The starting design is an 88-residue minibinder that lays two helices and a loop against the small ribosomal subunit protein bS6, from the Terrabacteria group, mostly across its beta strands.

Target sequence: MKKYEILYIMRPNIGDEEIKKNVETINKIFYNNENKIIQSKELGLKDLAYCIDKHYKGYYVSMFLNAMPQMIEEFNRVVKINEDIIRSIVIKEE

Starting design: NELILENGYTAEENLQDLIHLLAAEQNEVKRVRAAGGKDEEEIDAFEILLGMLERLFRIYRPYFPEALRREAEAAIREGEAFLKEVRQ

Predicted structure:
Amino acid sequence: MKKYEILYIMRPNIGDEEIKKNVETINKIFYNNENKIIQSKELGLKDLAYCIDKHYKGYYVSMFLNAMPQMIEEFNRVVKINEDIIRSIVIKEE
Amino acid sequence: NELILENGYTAEENLQDLIHLLAAEQNEVKRVRAAGGKDEEEIDAFEILLGMLERLFRIYRPYFPEALRREAEAAIREGEAFLKEVRQ
Repeated sequence: MKKYEILYIMRPNIGDEEIKKNVETINKIFYNNENKIIQSKELGLKDLAYCIDKHYKGYYVSMFLNAMPQMIEEFNRVVKINEDIIRSIVIKEE
Repeated sequence: NELILENGYTAEENLQDLIHLLAAEQNEVKRVRAAGGKDEEEIDAFEILLGMLERLFRIYRPYFPEALRREAEAAIREGEAFLKEVRQ
């Protein structure tokens, strides 16, 4: 069990319903008793400092969590296949 | 020959991204305040990004070239001063 901080960014042209669906899909990765989401906060639509995948804006979500390292691997896999998520940053706090 | 982090990007790429994102968010906070709007959510977002930058820099500092370390230190110093100012 390790502390992690995650920022992930969704493409700007998806609707509120799809945003909530993606957030729920990500949160479900950590819904077992071995993991705990400390905070999940939608920061909203932000300007990007540079173009990511032809987008100049993105929808930011911040997470603080305690998780098993293999669940971070699952997060990375889910993000890789989700066309709505254009960037992620994972920081292992230790 | 660079350290790759868990998200598939190098430590340098992650640091540069956070520096740029923090600068963009600082400008957004300034814009909202100048317009007389409610800035609490934007300031919270700025604080989150600043904290991420500080933690990433602290953890991976030995892997960064000196020029990038100086840039990150300046961005952190400026960000901390800005946060203190807007939270008064």

The binder's Leu18, Leu21, Met52 and Leu56 cover a largely hydrophobic patch that includes the target's Leu7, Tyr60, Ile89 and Ile91. Around it, salt bridges reach the target's Glu5, Lys41, Lys46, Arg87 and Glu93. Every structure here, and every verdict on whether binding rises, falls or holds, is computed rather than measured.

## Position 52

Problem: What does leucine in place of the binder's Met52 do to the strength of the complex?

Solution: Nothing notable is predicted, so the starting design stays. On the second helix, leucine keeps methionine's contacts with the target's Glu5, Leu7 and Ile91 but loses Ile89. Binder Leu49 meanwhile meets target Tyr60, which may compensate.

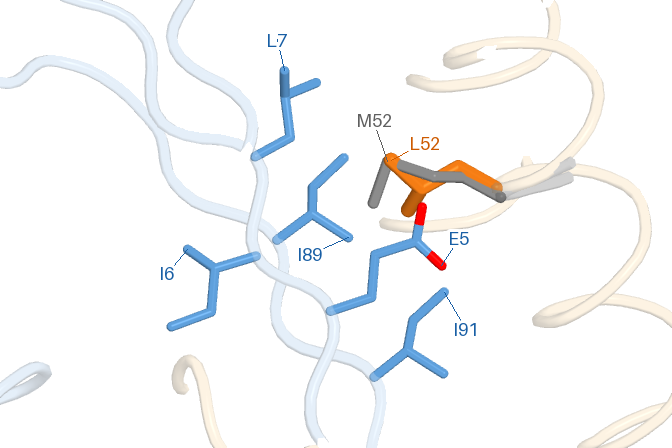
Leucine (orange) in place of Met52 (gray), with target residues in blue, including Leu7, Ile89 and Ile91. Only one of the repeated predictions is pictured each time, with dashes for its possible hydrogen bonds; the text goes by what most predictions agree on, which may be fewer bonds.

## Position 9

Problem: A quick check on arginine in place of Tyr9: gain, loss, or wash?

Solution: A predicted gain, and Arg9 is carried forward. This loop position rests against target Arg87 before and after, now pairing like charges, so the local contact does not explain the result. A new contact between binder Leu21 and target Ile9 may contribute.

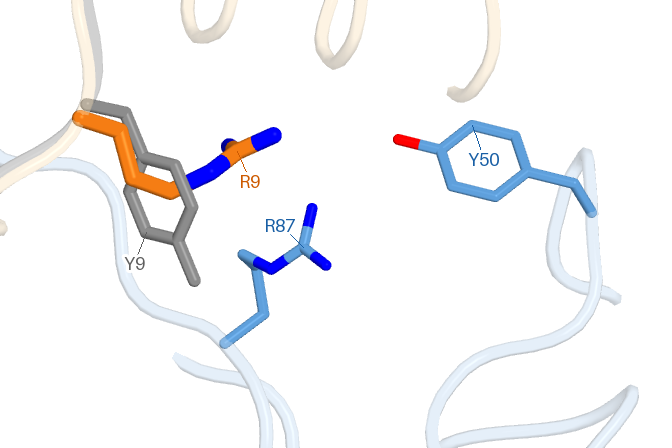
Arginine in place of Tyr9, with target Tyr50 and Arg87.

## Position 55

Problem: Is the design with tyrosine in place of Arg55 a stronger binder?

Solution: No, it is predicted to be far weaker than the best design so far. From the second helix, arginine forms salt bridges with target Glu5 and Glu93, whereas tyrosine only grazes them and Ile91. A bulky ring seems ill suited to this acidic spot, and Arg55 stays.

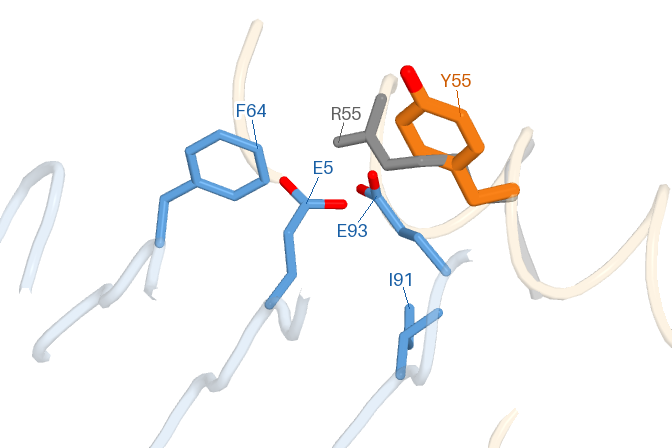
Tyrosine in place of Arg55, with target Glu5, Phe64, Ile91 and Glu93.

## Position 14

Problem: Does leucine in place of Asn14 improve binding, or is it a liability?

Solution: It is a predicted liability and is left behind. On the first helix, leucine settles against target Ile89, which asparagine only brushes. However, binder Glu6 and Asn7 lose their hydrogen bonds to target Asn76 and Ser88, suggesting that the new packing displaces the loop.

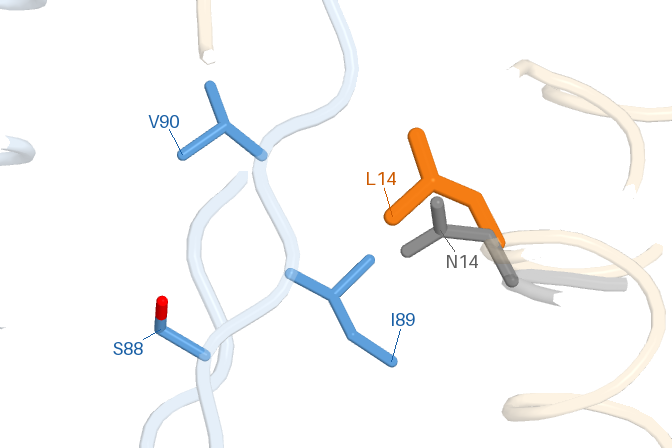
Leucine in place of Asn14, with target Ser88, Ile89 and Val90.

## Position 55

Problem: Would passing over phenylalanine in place of Arg55 mean missing a better binder?

Solution: No, computed binding declines sharply, so arginine remains. The ring lies against target Glu5, Ile91 and Glu93, but the salt bridges vanish and binder Met52 loses target Ile89. Covering carboxylates with a nonpolar ring is probably costly.

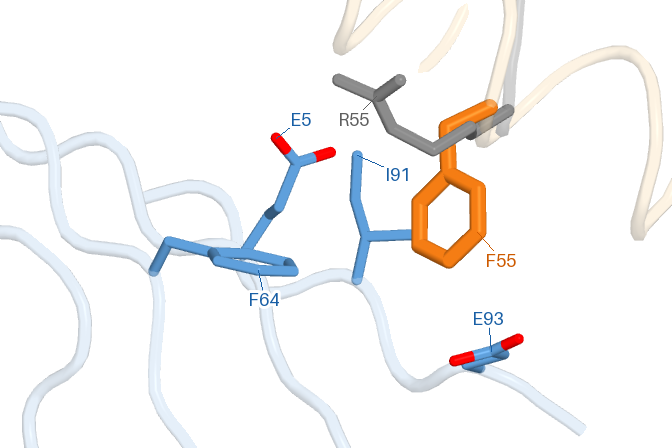
Phenylalanine in place of Arg55, with target Glu5, Phe64, Ile91 and Glu93.

## Position 6

Problem: What does threonine in place of Glu6 do to the strength of the complex?

Solution: Its predicted strength hardly moves, and Glu6 stays. This loop residue hydrogen-bonds to target Asn76 through its backbone, and threonine does the same, which may be why the swap matters little.

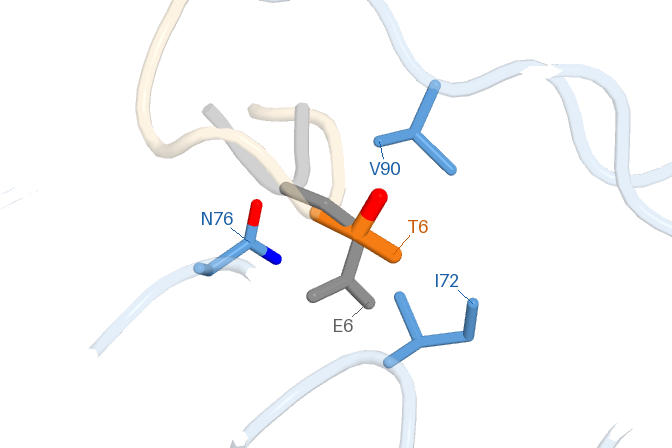
Threonine in place of Glu6, with target Ile72, Asn76 and Val90.

## Position 55

Problem: Aspartate in place of Arg55: gain, loss, or wash?

Solution: A wash, as computed, so Arg55 is retained. The salt bridges give way to a negative charge beside target Glu5 and Glu93, while binder Met52 trades target Ile89 for Ile6. The contacts do not explain this tolerance, but it suggests that the aromatic replacements suffer from more than lost salt bridges.

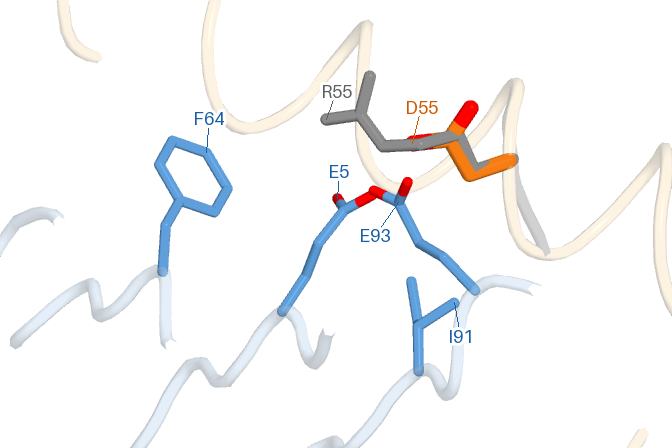
Aspartate in place of Arg55, with target Glu5, Phe64, Ile91 and Glu93.

## Position 21

Problem: Does phenylalanine in place of Leu21 make a stronger binder?

Solution: Yes, it is predicted to be stronger, and Phe21 joins Arg9 in the best design so far. Leucine on the first helix touches target Ile9, while phenylalanine also reaches Leu7 and Ile52. The larger ring appears to fill hydrophobic space that leucine leaves open.

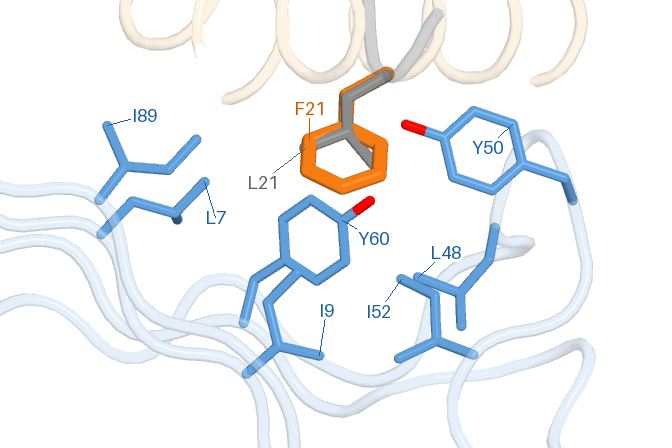
Phenylalanine in place of Leu21, with target residues including Leu7, Ile9, Ile52 and Tyr60.

## Position 25

Problem: Does glutamine in place of Glu25 help binding or hurt it?

Solution: Neither; the prediction is neutral, and Glu25 stays. Glutamine on the first helix still leans on target Lys46 but gives up the salt bridge. Binder Glu42 also pairs with that lysine, perhaps softening the loss.

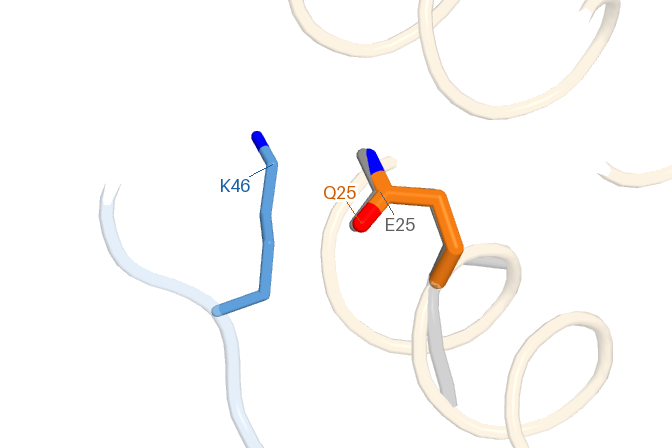
Glutamine in place of Glu25, with target Lys46.

## Position 20

Problem: Would passing over glycine in place of His20 mean missing a better binder?

Solution: Yes, modelled binding improves, and Gly20 is carried forward. Histidine on the first helix presses against target Ala49 and Tyr50, whereas glycine scarcely reaches Ala49. Lost contact does not explain a gain, and glycine usually destabilizes helices, but removing the side chain may relieve crowding against this target loop.

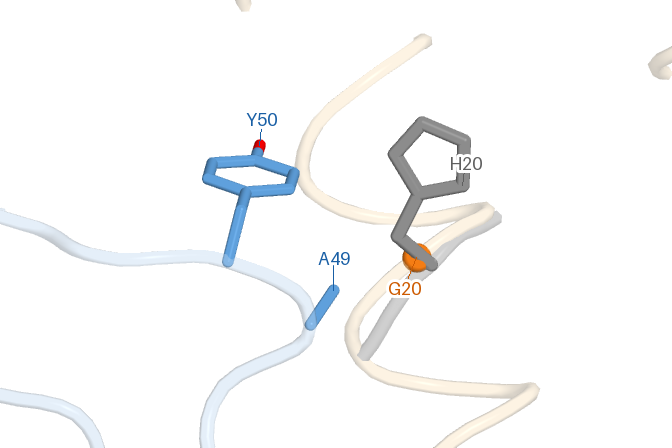
Glycine in place of His20, with target Ala49 and Tyr50.

## Position 24

Problem: What does proline in place of Ala24 do to the strength of the complex?

Solution: It weakens the modelled complex, so alanine stays. Alanine skims target Asp47, Leu48 and Ala49; proline sits more closely on Asp47 and Ala49, and binder Leu49 picks up target Leu7. Proline lacks a backbone amide hydrogen, however, and strain in the first helix probably outweighs the added contact.

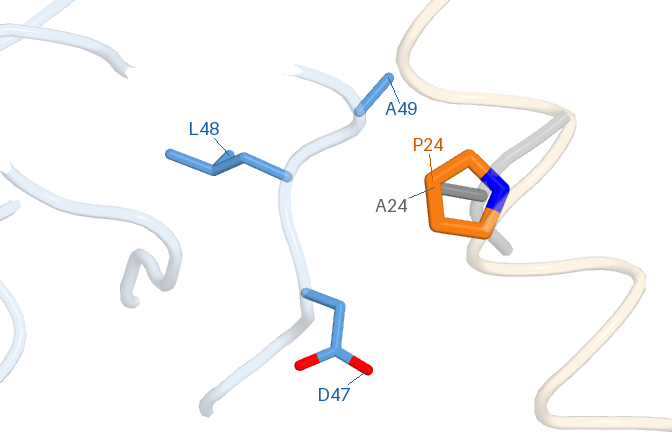
Proline in place of Ala24, with target Asp47, Leu48 and Ala49.

## Position 17

Problem: A quick check on phenylalanine in place of Asp17: gain, loss, or wash?

Solution: A large predicted loss, and Asp17 remains. From the first helix, aspartate hydrogen-bonds to target Tyr50 and forms a salt bridge with Arg87. Phenylalanine touches both but can make neither bond, which likely accounts for much of the drop. Binder Arg55 also loses its bridge to target Glu93, and new packing by binder Asn14 and Met52 does not make up the difference.

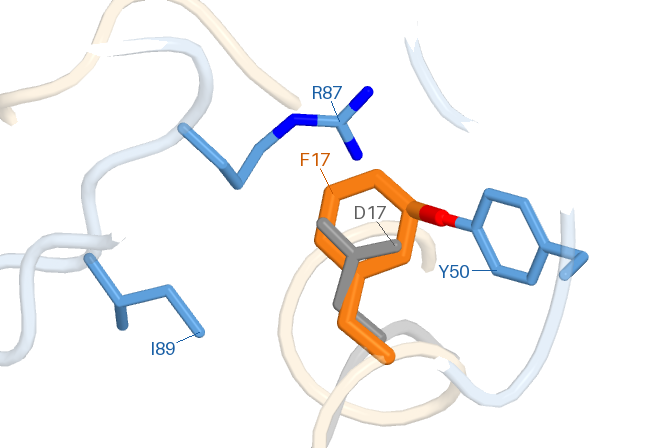
Phenylalanine in place of Asp17, with target Tyr50, Arg87 and Ile89.

## Position 42

Problem: Is the design with aspartate in place of Glu42 a stronger binder?

Solution: No, it is expected to bind about as well, and Glu42 stays. The shorter acid still forms the salt bridge from the second helix to target Lys46, so either length seems to serve.

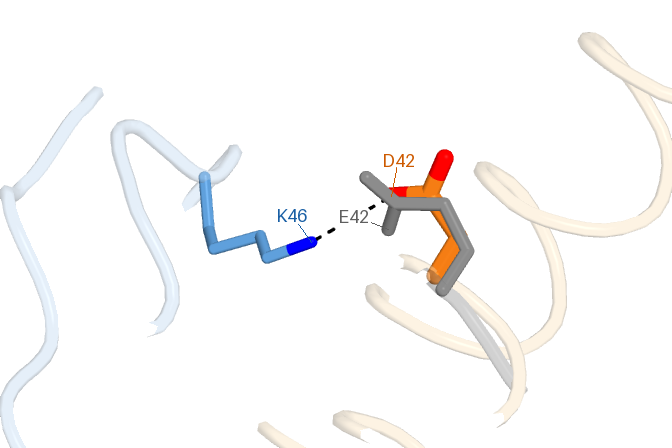
Aspartate in place of Glu42, with target Lys46.

## Position 20

Problem: Does isoleucine in place of Gly20 improve binding, or is it a liability?

Solution: It is predicted to be a serious liability, so glycine stays. Isoleucine meets target Tyr50, where glycine has only a faint contact with Ala49. With histidine also trailing glycine, the likely lesson is that this position has little room for bulk.

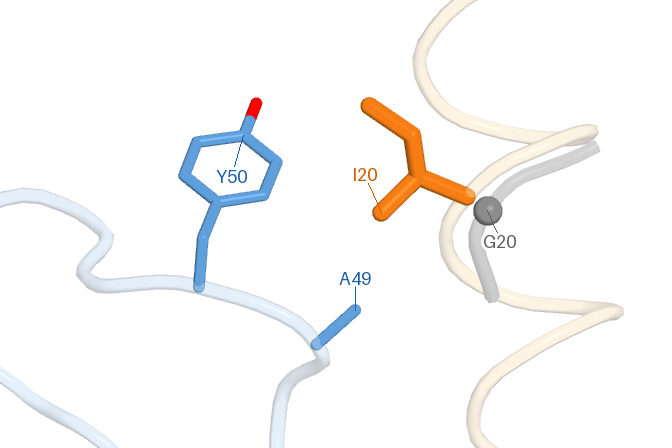
Isoleucine in place of Gly20, with target Ala49 and Tyr50.

## Position 55

Problem: Would passing over lysine in place of Arg55 mean missing a better binder?

Solution: No, predicted binding is about the same, and arginine is kept. Lysine preserves the salt bridges to target Glu5 and Glu93 and also contacts Ile91. Since aspartate is tolerated too, this position seems to accept either charge while disfavoring aromatic rings.

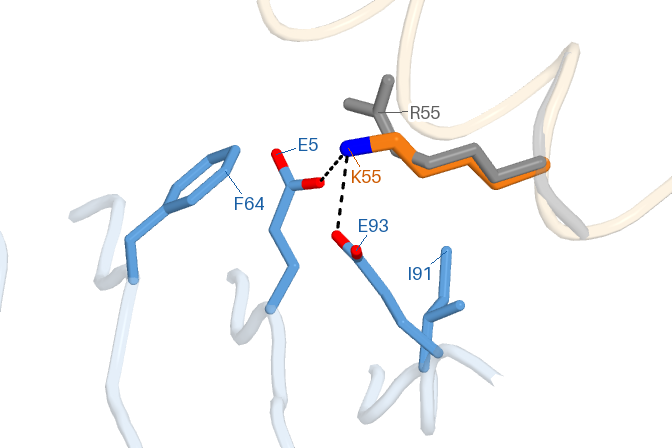
Lysine in place of Arg55, with target Glu5, Phe64, Ile91 and Glu93.

## Position 31

Problem: What does asparagine in place of Arg31 do to the strength of the complex?

Solution: Nothing notable in the prediction, so Arg31 stays. Arginine on the first helix forms a salt bridge with target Asp47, while asparagine makes no lasting contact with the target. That bridge apparently adds little, perhaps because water competes for both charges.

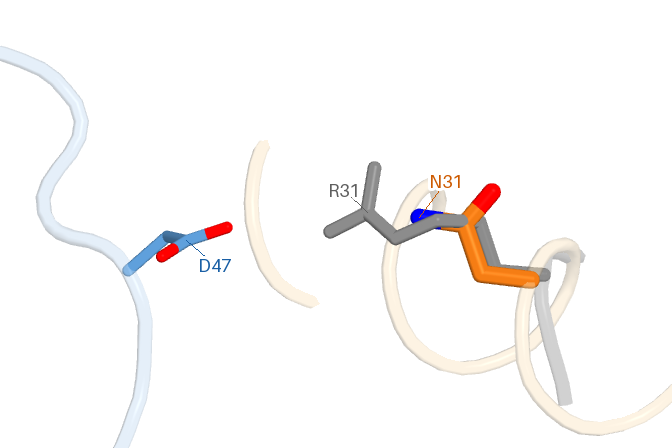
Asparagine in place of Arg31, with target Asp47.

## Position 18

Problem: Tyrosine in place of Leu18: gain, loss, or wash?

Solution: A large computed loss, and leucine remains. On the first helix, tyrosine keeps leucine's contact with target Ile89 and adds Leu7, so the contacts alone do not explain the drop. The ring may crowd the interface or bury its hydroxyl without a partner.

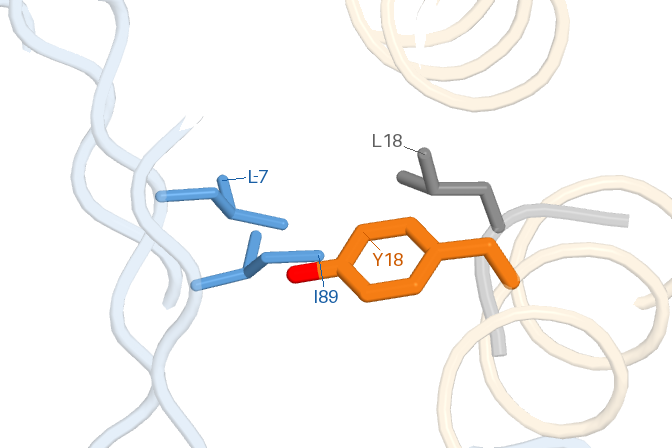
Tyrosine in place of Leu18, with target Leu7 and Ile89.

## What the target wants

The best design overall carries arginine in place of Tyr9, glycine in place of His20 and phenylalanine in place of Leu21. It is predicted to bind far better than the starting design, and its interface is modelled with confidence.

Final design: NELILENGRTAEENLQDLIGFLAAEQNEVKRVRAAGGKDEEEIDAFEILLGMLERLFRIYRPYFPEALRREAEAAIREGEAFLKEVRQ

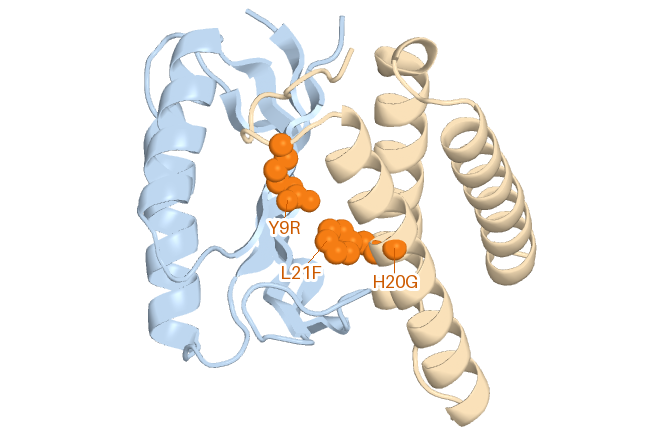
The whole final complex, with the target pale blue, the binder pale orange and the side chains that differ from the start as orange spheres.

The predictions favor a hydrophobic center with carefully sized side chains. The binder's Phe21 covers target Leu7, Ile9, Ile52 and Tyr60, its Leu18 meets target Ile89, and its Met52 and Leu56 rest on target Ile91. They also favor glycine at binder position 20, aspartate at 17 facing target Tyr50 and Arg87, and, for less clear reasons, arginine at 9.

Other charged positions look more forgiving, since the salt bridges from binder positions 25, 31 and 55 can each be lost with little predicted change. The replacements to avoid, on these predictions, are aromatic rings at 17, 18 and 55, bulk at 20, proline at 24, and leucine at 14, where extra packing comes with the loss of the loop's hydrogen bonds.